# Substitutions in a minibinder against an Acidobacteriota polyketide cyclase/dehydrase

The target was a polyketide cyclase/dehydrase from Acidobacteriota.

Target sequence: MSTQTVTRAIESDFEPKLIYLKLVDVSLIPLWAPVFADKVERAHETTFHVTKGGDEFDMELFANESTLTVDYLREMANGKRGGAYIRVMPKPLGGSVVVMTVPVGPNTTSAQVATVLQQELEALIKLL

Starting binder sequence: SDAELFERLKGAQLYLMMKHDAEELSIDELAEMERKASVIEGQLEDLAEARPGDVDPEEVDEVLRNQRAFKAAVRERRAALQ

Modelled complex:
């Protein structure tokens, strides 16, 4: 199997909870991750609907405020779940670190994904 | 600008690649994906030929190679379903 992952992180002076709240507001995703979403609407407590171009699909929001965990998940063609896995951590002297990990398939280079992840993390921080 | 266009093309390329990996796609959906991939390829070829000053030509060549490889992968998958 040639499945790999890419992880990127960004630091900020913002409180971890503020970042967590932006991440769980899934309607904001098009503002910081436009490569993957033109519009996002919360469909239910744990699901959201994504529109990109002519495509529509559902994803699951798995979030836990006490652990500052946010996963955006969907069922993949191979029957396994996959998506974006995000963790927010407090820094010892104030501020936060946001870490994002995504799986990478065989037709996508990790460098392309890493560049997009970095851009997304930078855009996310700018929403604050 | 040509730099802005190139960034949009890279994003569109990545989206299609990840969709191809993530989804079960019908013959008709793969045909549509191939058409979209061909449009991106043509625009990348135009950039490679024009060599605009605000875009790194080595990066354009690399992205174009990736696009051609991706389009071939889509064709192979479509053929396997026929």
């Amino acid at each position: 199997m040639s499945t790999q992952t890419v992880t990127r992180a960004i630091e900020s002076d913002f409180e971890p909870k503020l970042i967590y709240l932006k991440l769980v507001d899934v309607s904001l995703i098009p503002l910081w991750a436009p490569v993957f979403a033109d519009k996002v609407e919360r469909a239910h407590e744990t699901t959201f609907h994504v529109t990109k171009g002519g495509d529509e699909f559902d994803m699951e929001l798995f979030a836990n405020e006490s652990t500052l965990t946010v996963d955006y998940l969907r069922e993949m063609a191979n029957g396994k779940r996959g998506g974006a896995y995000i963790r927010v951590m407090p820094k010892p002297l104030g501020g936060s670190v946001v870490v994002m990990t995504v799986p990478v398939g065989p037709n996508t280079t990790s460098a392309q994904v890493a560049t997009v992840l970095q851009q997304e993390l930078e855009a996310l921080i700018k929403l604050l | 600008s040509d730099a802005e266009l190139f960034e949009r093309l890279k994003g569109a390329q990545l989206y299609l690649m990840m969709k191809h990996d993530a989804e079960e796609l019908s013959i008709d959906e793969l045909a549509e994906m191939e058409r979209k991939a061909s449009v991106i390829e043509g625009q990348l070829e135009d950039l490679a030929e024009a060599r605009p000053g605000d875009v790194d030509p080595e990066e354009v060549d690399e992205v174009l190679r990736n696009q051609r490889a991706f389009k071939a992968a889509v064709r192979e998958r479509r053929a396997a379903l026929q």

All structures and binding effects described here were computed, and none should be taken as a laboratory observation.

1. The first mutant was p.Glu7Thr + p.Leu14Phe. In the binder's first helix, Glu7 grazed target Gln119, and Leu14 lay against target Phe36, Val113 and Val116. Predicted binding was reduced, so the starting sequence remained the working design. Thr7 found no steady partner. Phe14 added target Thr108 and Gln112 to leucine's contacts, but binder Tyr15 lost touch with Phe36, suggesting that the ring crowded its neighbor.

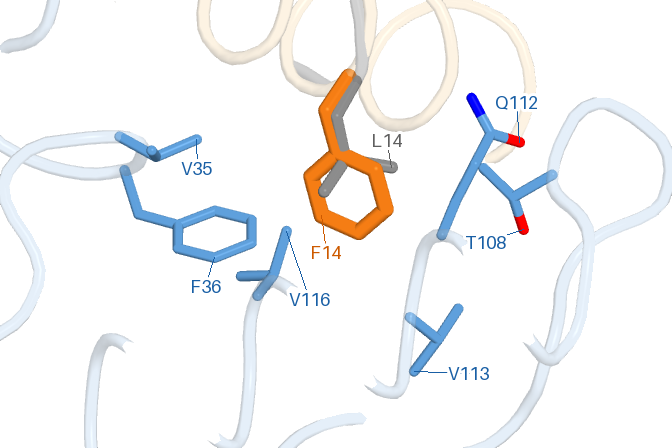
The p.Leu14Phe site with target Phe36, Val113 and Val116, showing the old side chain in gray, the new in orange and target residues in blue. The close-ups each come from a single predicted structure, whose polar contacts are dashed; the description keeps to bonds found in a majority of the models.

2. In p.Leu14Phe + p.Glu23Asp, the same leucine was replaced along with binder Glu23, a loop residue salt-bridged to target Arg74. The pair was computed to be unfavorable. Asp23 kept the bridge but no longer packed against the arginine. Binder Tyr15 again left target Phe36, and binder Gln13 lost its hydrogen bond to target Gln112. Either substitution could have been responsible.

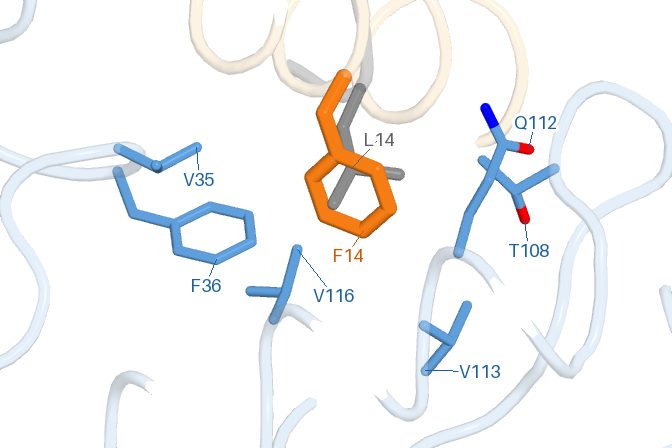
Substitution p.Leu14Phe among target Phe36, Thr108, Gln112, Val113 and Val116.

3. The substitution p.Ala22His altered the end of the binder's first helix, where alanine touched target Met76 and made a backbone-to-backbone hydrogen bond with target Ala77. Predicted binding was essentially unchanged, and histidine was not adopted. It kept both interactions and reached target Pro103, so the site apparently had room for a larger side chain without rewarding it.

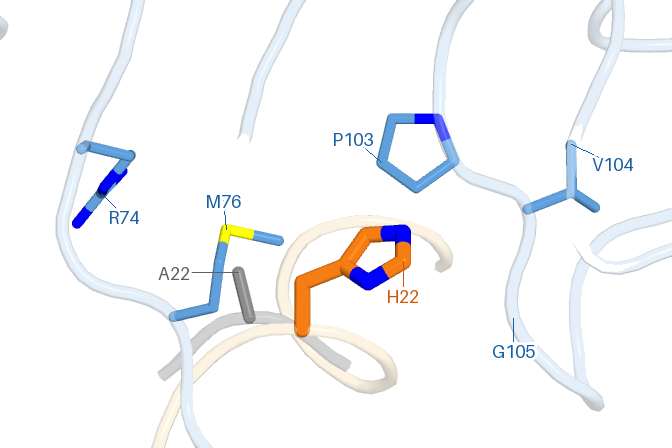
Substitution p.Ala22His near target Met76 and Pro103.

4. Mutant p.Gln13Arg + p.Leu14Phe changed the binder's hydrogen-bond partner for target Gln112 and the adjacent leucine on target Phe36, Val113 and Val116. Predicted affinity fell sharply. Arg13 only brushed Gln112, and binder Tyr15 once more parted from Phe36. Phe14 was never tested alone, but its recurring pattern suggested that leucine fitted this hydrophobic patch better.

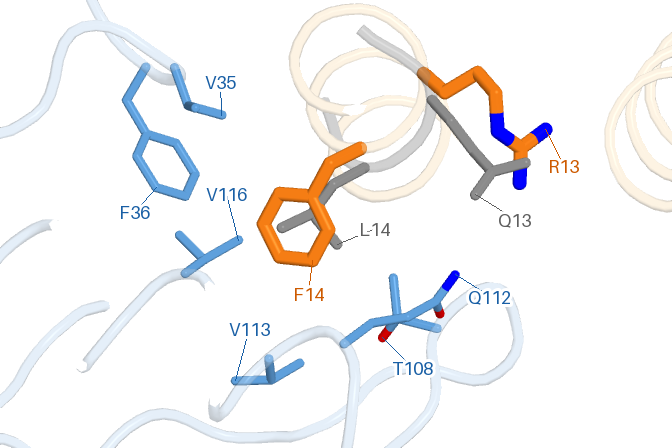
Substitutions p.Gln13Arg + p.Leu14Phe with target Phe36, Gln112, Val113 and Val116.

5. Two peripheral binder residues changed in p.Glu7Ile + p.Ala73Asp: Glu7, at the edge of target Gln119, and Ala73 in the third helix, just within reach of target Asn107. This mutant was inferior by the score. Both new side chains remained marginal, and the contacts did not explain the loss.

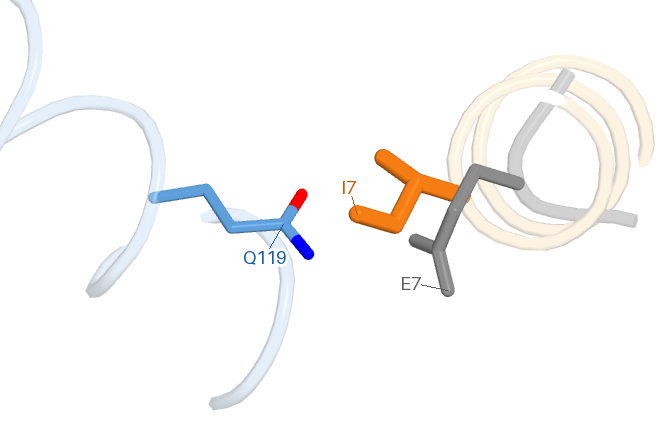
Substitution p.Glu7Ile beside target Gln119.

6. The pair p.Glu7Ser + p.Lys19Ser shortened binder Glu7, near target Gln119, and binder Lys19, which packed against target Asp55 and formed a salt bridge with it. Predicted binding was greatly reduced, and the binder could not be placed reliably. Serine has neither lysine's reach nor its charge, making loss of the bridge the likelier cause.

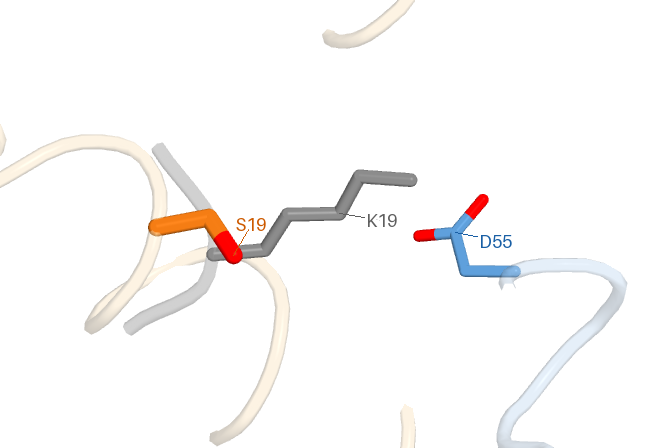
Substitution p.Lys19Ser opposite target Asp55.

7. In p.Gln13Met + p.Gln67Met, methionine replaced binder Gln13, hydrogen-bonded to target Gln112, and binder Gln67, a third-helix residue with no steady target contact. Predicted affinity held about level, and the working design was retained. Met13 merely skimmed Gln112 and Met67 gained no partner, which suggested that the hydrogen bond was dispensable.

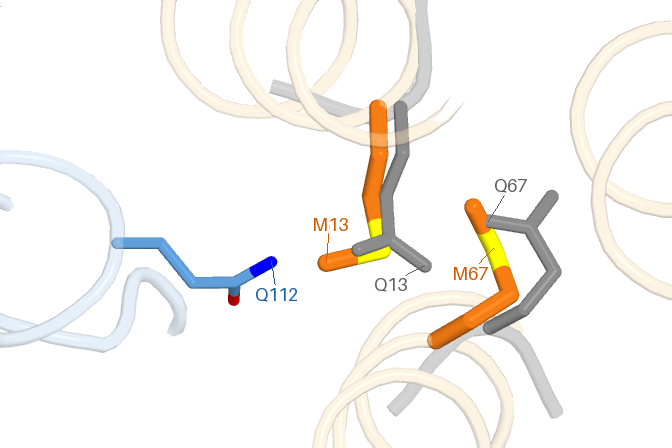
Substitutions p.Gln13Met + p.Gln67Met, with target Gln112.

8. Mutant p.Gln13Ile + p.Tyr15Phe altered Gln13 again, together with binder Tyr15, which lay against target Phe36, Lys52 and Asp55 and hydrogen-bonded to Asp55. It was predicted to bind more weakly. Phe15 kept the packing and added target Phe57, but neither new residue retained its predecessor's hydrogen bond. Given mutant 7, the missing tyrosine hydroxyl was a plausible cause, although branched isoleucine may also have suited the helix poorly.

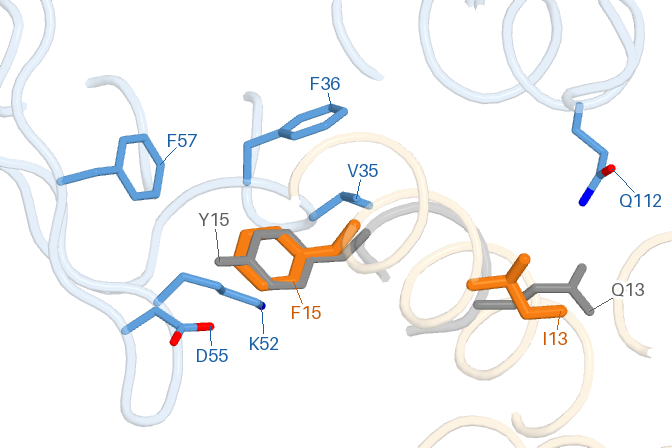
Substitutions p.Gln13Ile + p.Tyr15Phe with target Phe36, Lys52, Asp55, Phe57 and Gln112.

9. The substitutions p.Met18Phe + p.His20Leu fell in the binder's first helix, where Met18 rested on target Phe36 and His20 scarcely met target Asn107. Predicted affinity rose, and this became the working design. Phe18 stayed on Phe36, Leu20 packed against Asn107, and binder Asp21 gained packing and a backbone-directed hydrogen bond at Asn107. Aromatic packing and a closer fit to this target loop may both have helped.

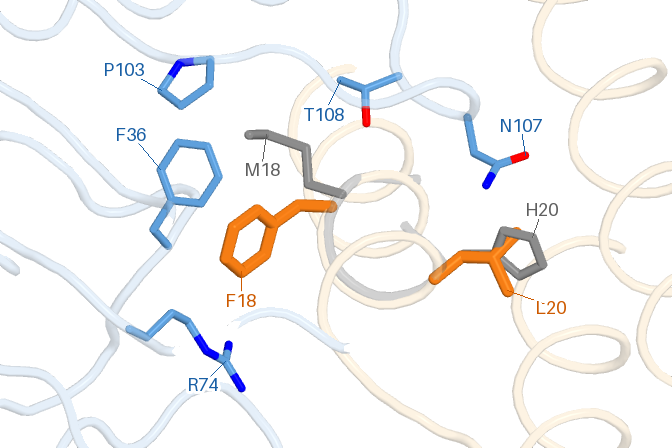
Substitutions p.Met18Phe + p.His20Leu near target Phe36, Asn107 and Thr108.

10. Mutant p.Gln13Arg + p.Lys19Ala replaced the binder's polar partners for target Gln112 and Asp55, respectively. It was far inferior by the score, and no dependable binding arrangement emerged. As in mutant 6, this pointed to the Lys19 salt bridge, although Arg13 had also appeared in a large loss and could have contributed.

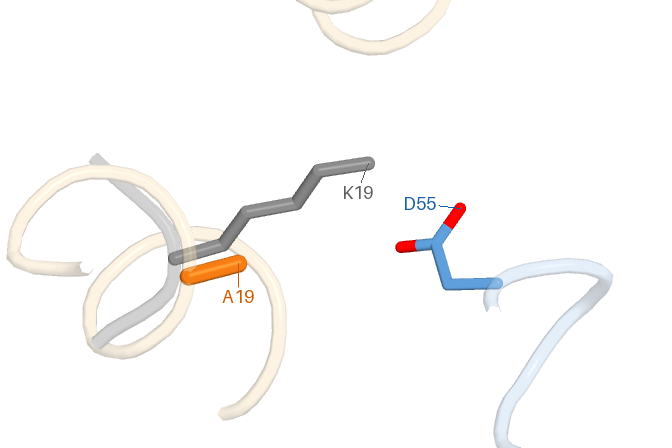
Substitution p.Lys19Ala facing target Asp55.

11. With p.Gly11Tyr, a large ring was introduced into the binder's first helix where glycine had only approached target Val35. The substitution was computed to be unfavorable. Tyr11 packed against Val35 and hydrogen-bonded to target Gln119, but binder Glu7 lost a hydrogen bond it had by then formed with Gln119, and binder Tyr15 left target Phe36. The added bulk probably displaced existing interactions.

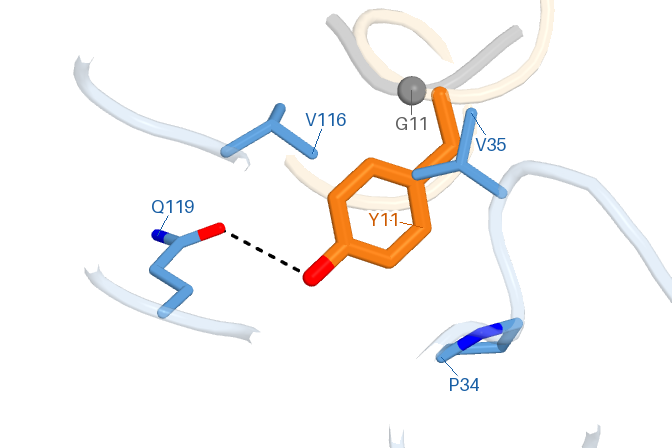
Substitution p.Gly11Tyr among target Pro34, Val35, Val116 and Gln119.

12. The pair p.Leu20Phe + p.Glu24Asp changed binder Leu20, against target Asn107, and binder Glu24, a loop residue in slight contact with target Ala77. Predicted binding was about the same, so neither was kept. Each new residue reproduced the old contact, although binder Asp21 lost its bond to the Asn107 backbone. The ring seemed to offer nothing beyond leucine.

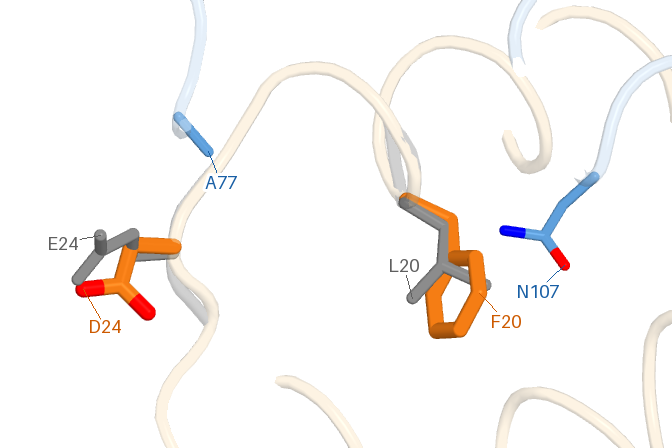
Substitutions p.Leu20Phe + p.Glu24Asp with target Ala77 and Asn107.

13. The substitution p.Lys10Phe replaced a first-helix binder lysine that made only glancing contact with target Gln112. The mutant was predicted to bind more tightly and became the working design. Phe10 lay across Gln112, Thr115 and Val116 on the target helix. It probably extended the nonpolar surface buried by binder Leu14, outweighing the loss of the hydrogen bond from binder Glu7 to target Gln119.

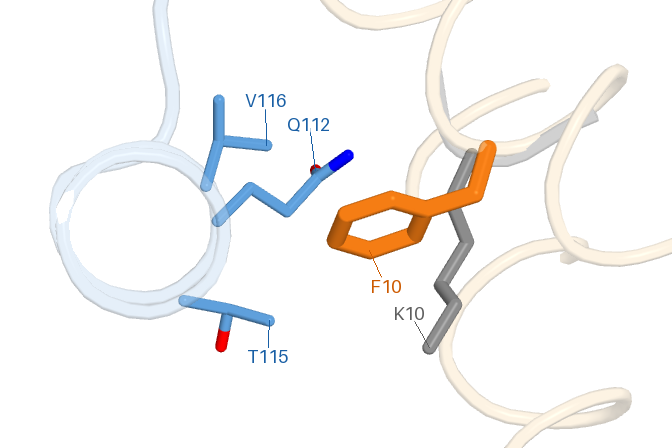
Substitution p.Lys10Phe against target Gln112, Thr115 and Val116.

14. In p.Glu7Lys + p.Ala22Gly, binder Glu7 now had no steady target contact, while binder Ala22 touched target Met76 and bonded to the backbone of target Ala77. Predicted binding was improved, and both substitutions entered the working design. Lys7 only grazed target Gln119, and Gly22 gave up Met76 but kept the backbone bond. Glycine tolerates backbone angles that other residues resist, which may have suited the helix end.

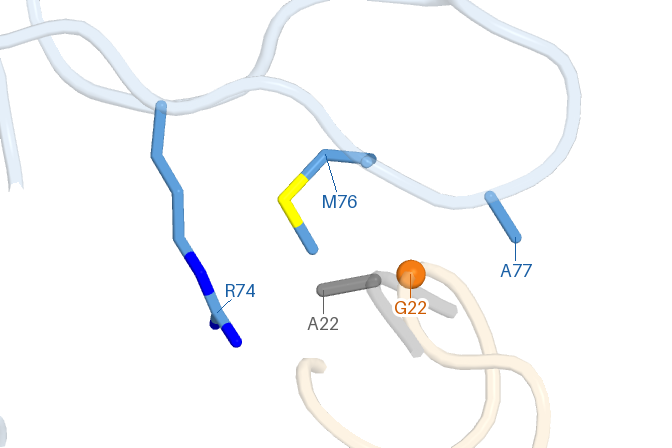
Substitution p.Ala22Gly beside target Arg74, Met76 and Ala77.

15. Mutant p.Met17Tyr + p.Asp21Gln altered the binder's grip on the target loop from Gly105 to Thr109. Met17 packed along Asn107, Thr108 and Thr109, while Asp21 hydrogen-bonded to the backbones and side chains of Asn107 and Thr108. Predicted affinity dropped steeply. Tyr17 bonded to the Gly105 backbone, Gln21 left the loop for target Met76 and Ala77, and binder Phe18 moved toward target Phe57 and Arg74. The larger residues apparently shifted the helix and dismantled the network.

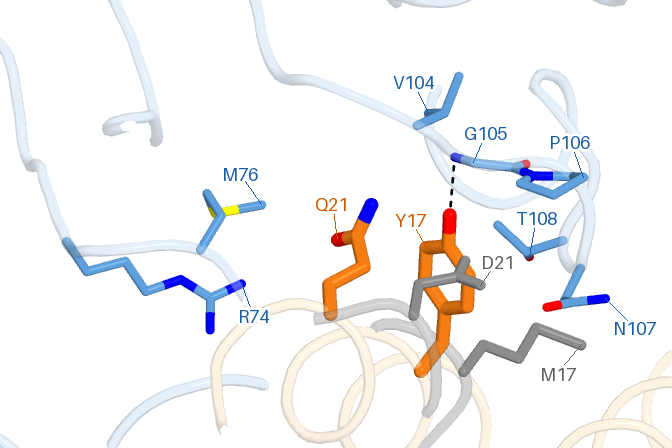
Substitutions p.Met17Tyr + p.Asp21Gln with target Met76 and the Gly105 to Thr108 loop.

16. The substitution p.Phe18Ser removed the binder ring that now sat among target Phe36, Val102, Thr108 and Val113. Predicted binding was reduced. Ser18 barely reached Phe36 and Thr108 and lost both valines. A small polar residue presumably left this mostly hydrophobic pocket unfilled.

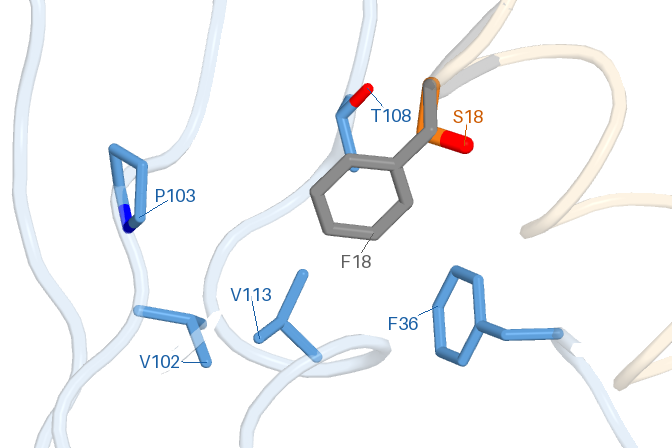
Substitution p.Phe18Ser among target Phe36, Val102, Thr108 and Val113.

17. The reversion p.Gly22Ala restored a methyl group to the binder residue whose backbone bonded to target Ala77. It proved inferior by the score, although Ala22 kept that bond and regained target Met76. This isolated a benefit of glycine within mutant 14. Since alanine and histidine had performed alike, backbone freedom was a likelier explanation than side-chain size.

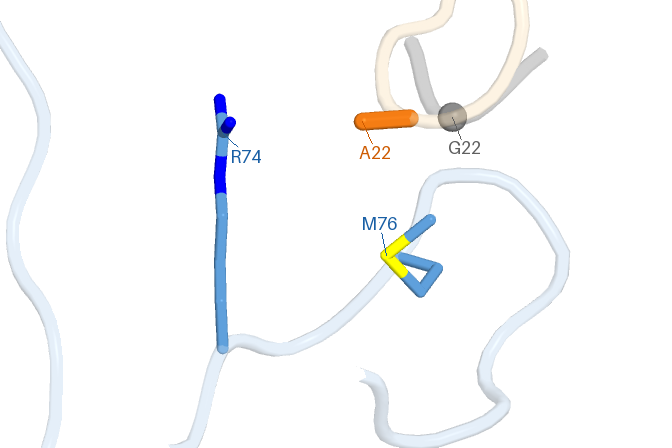
Substitution p.Gly22Ala near target Arg74 and Met76.

18. In p.Asp21Asn, an amide replaced the binder carboxylate that hydrogen-bonded to target Asn107 and Thr108. The mutant was predicted to bind more weakly. Asn21 kept its bonds to Asn107 but lost Thr108 and target Pro106, and the backbone of binder Met17 also released Thr108. The residues are similar in size, so the loop probably favored aspartate's charge and its ability to accept hydrogen bonds at both oxygens.

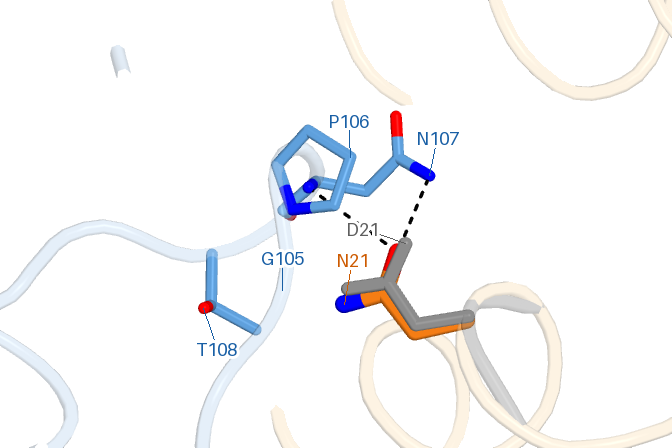
Substitution p.Asp21Asn with target Gly105, Pro106, Asn107 and Thr108.

19. The pair p.Leu14Glu + p.Asp21Leu changed binder Leu14, against target Gln112, Val113 and Val116, and binder Asp21, at the center of the loop network. It was computed to be strongly unfavorable, and the binder's position became uncertain. A charge on the hydrophobic patch and a side chain unable to hydrogen-bond at the loop were both likely mismatches, though their effects could not be separated.

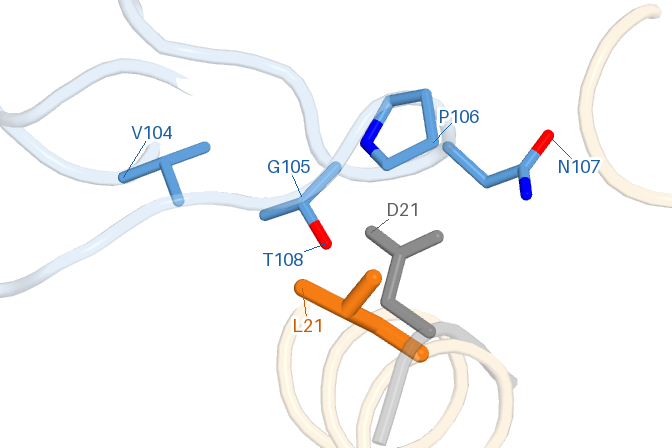
Substitution p.Asp21Leu, overlaid on the working design's pose, with target Val104 to Thr108.

The best design overall was mutant 14, which carried p.Glu7Lys + p.Lys10Phe + p.Met18Phe + p.His20Leu + p.Ala22Gly. It was predicted to bind far more tightly than the starting design, with a confidently modelled interface.

Final binder sequence: SDAELFKRLFGAQLYLMFKLDGEELSIDELAEMERKASVIEGQLEDLAEARPGDVDPEEVDEVLRNQRAFKAAVRERRAALQ

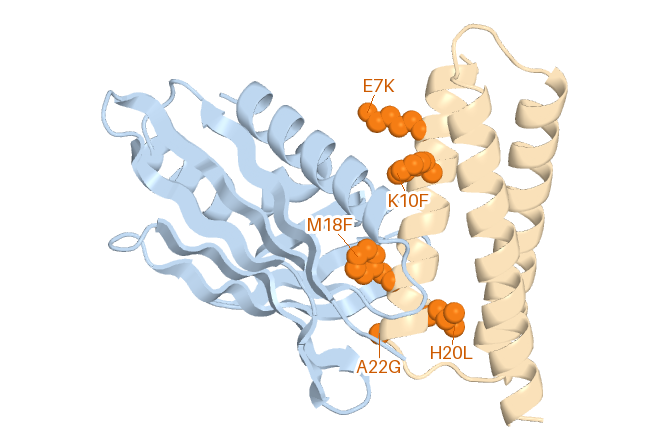
The final complex, with the target in pale blue, the binder in pale orange and side chains differing from the start as orange spheres.

The predictions favored a binder whose first helix carried the interface with closely fitted hydrophobic residues. Phe10 covered the target helix at Gln112, Thr115 and Val116, Leu14 lay on Val113 and Val116, and Phe18 filled the pocket between Phe36, Val102 and Val113. Met17 and Leu20 lined the target loop around Asn107, with phenylalanine apparently tolerated at position 20.

Among polar binder residues, single-substitution evidence supported aspartate at position 21, bonded to target Asn107 and Thr108. Paired substitutions supported keeping Lys19 and the Tyr15 hydroxyl against target Asp55. Glycine was preferred at position 22, where the backbone bonded to target Ala77. Binder Glu23 retained its salt bridge to target Arg74, while the bond from binder Gln13 to target Gln112 seemed optional.

The predictions argued against tyrosine at binder position 11, serine at 18 and loss of the carboxylate at 21. Less directly, they disfavored arginine at 13, a ring or charge at 14, tyrosine at 17 and short neutral residues at 19. Added contacts alone were a poor guide, particularly when they came at the expense of a neighbor's.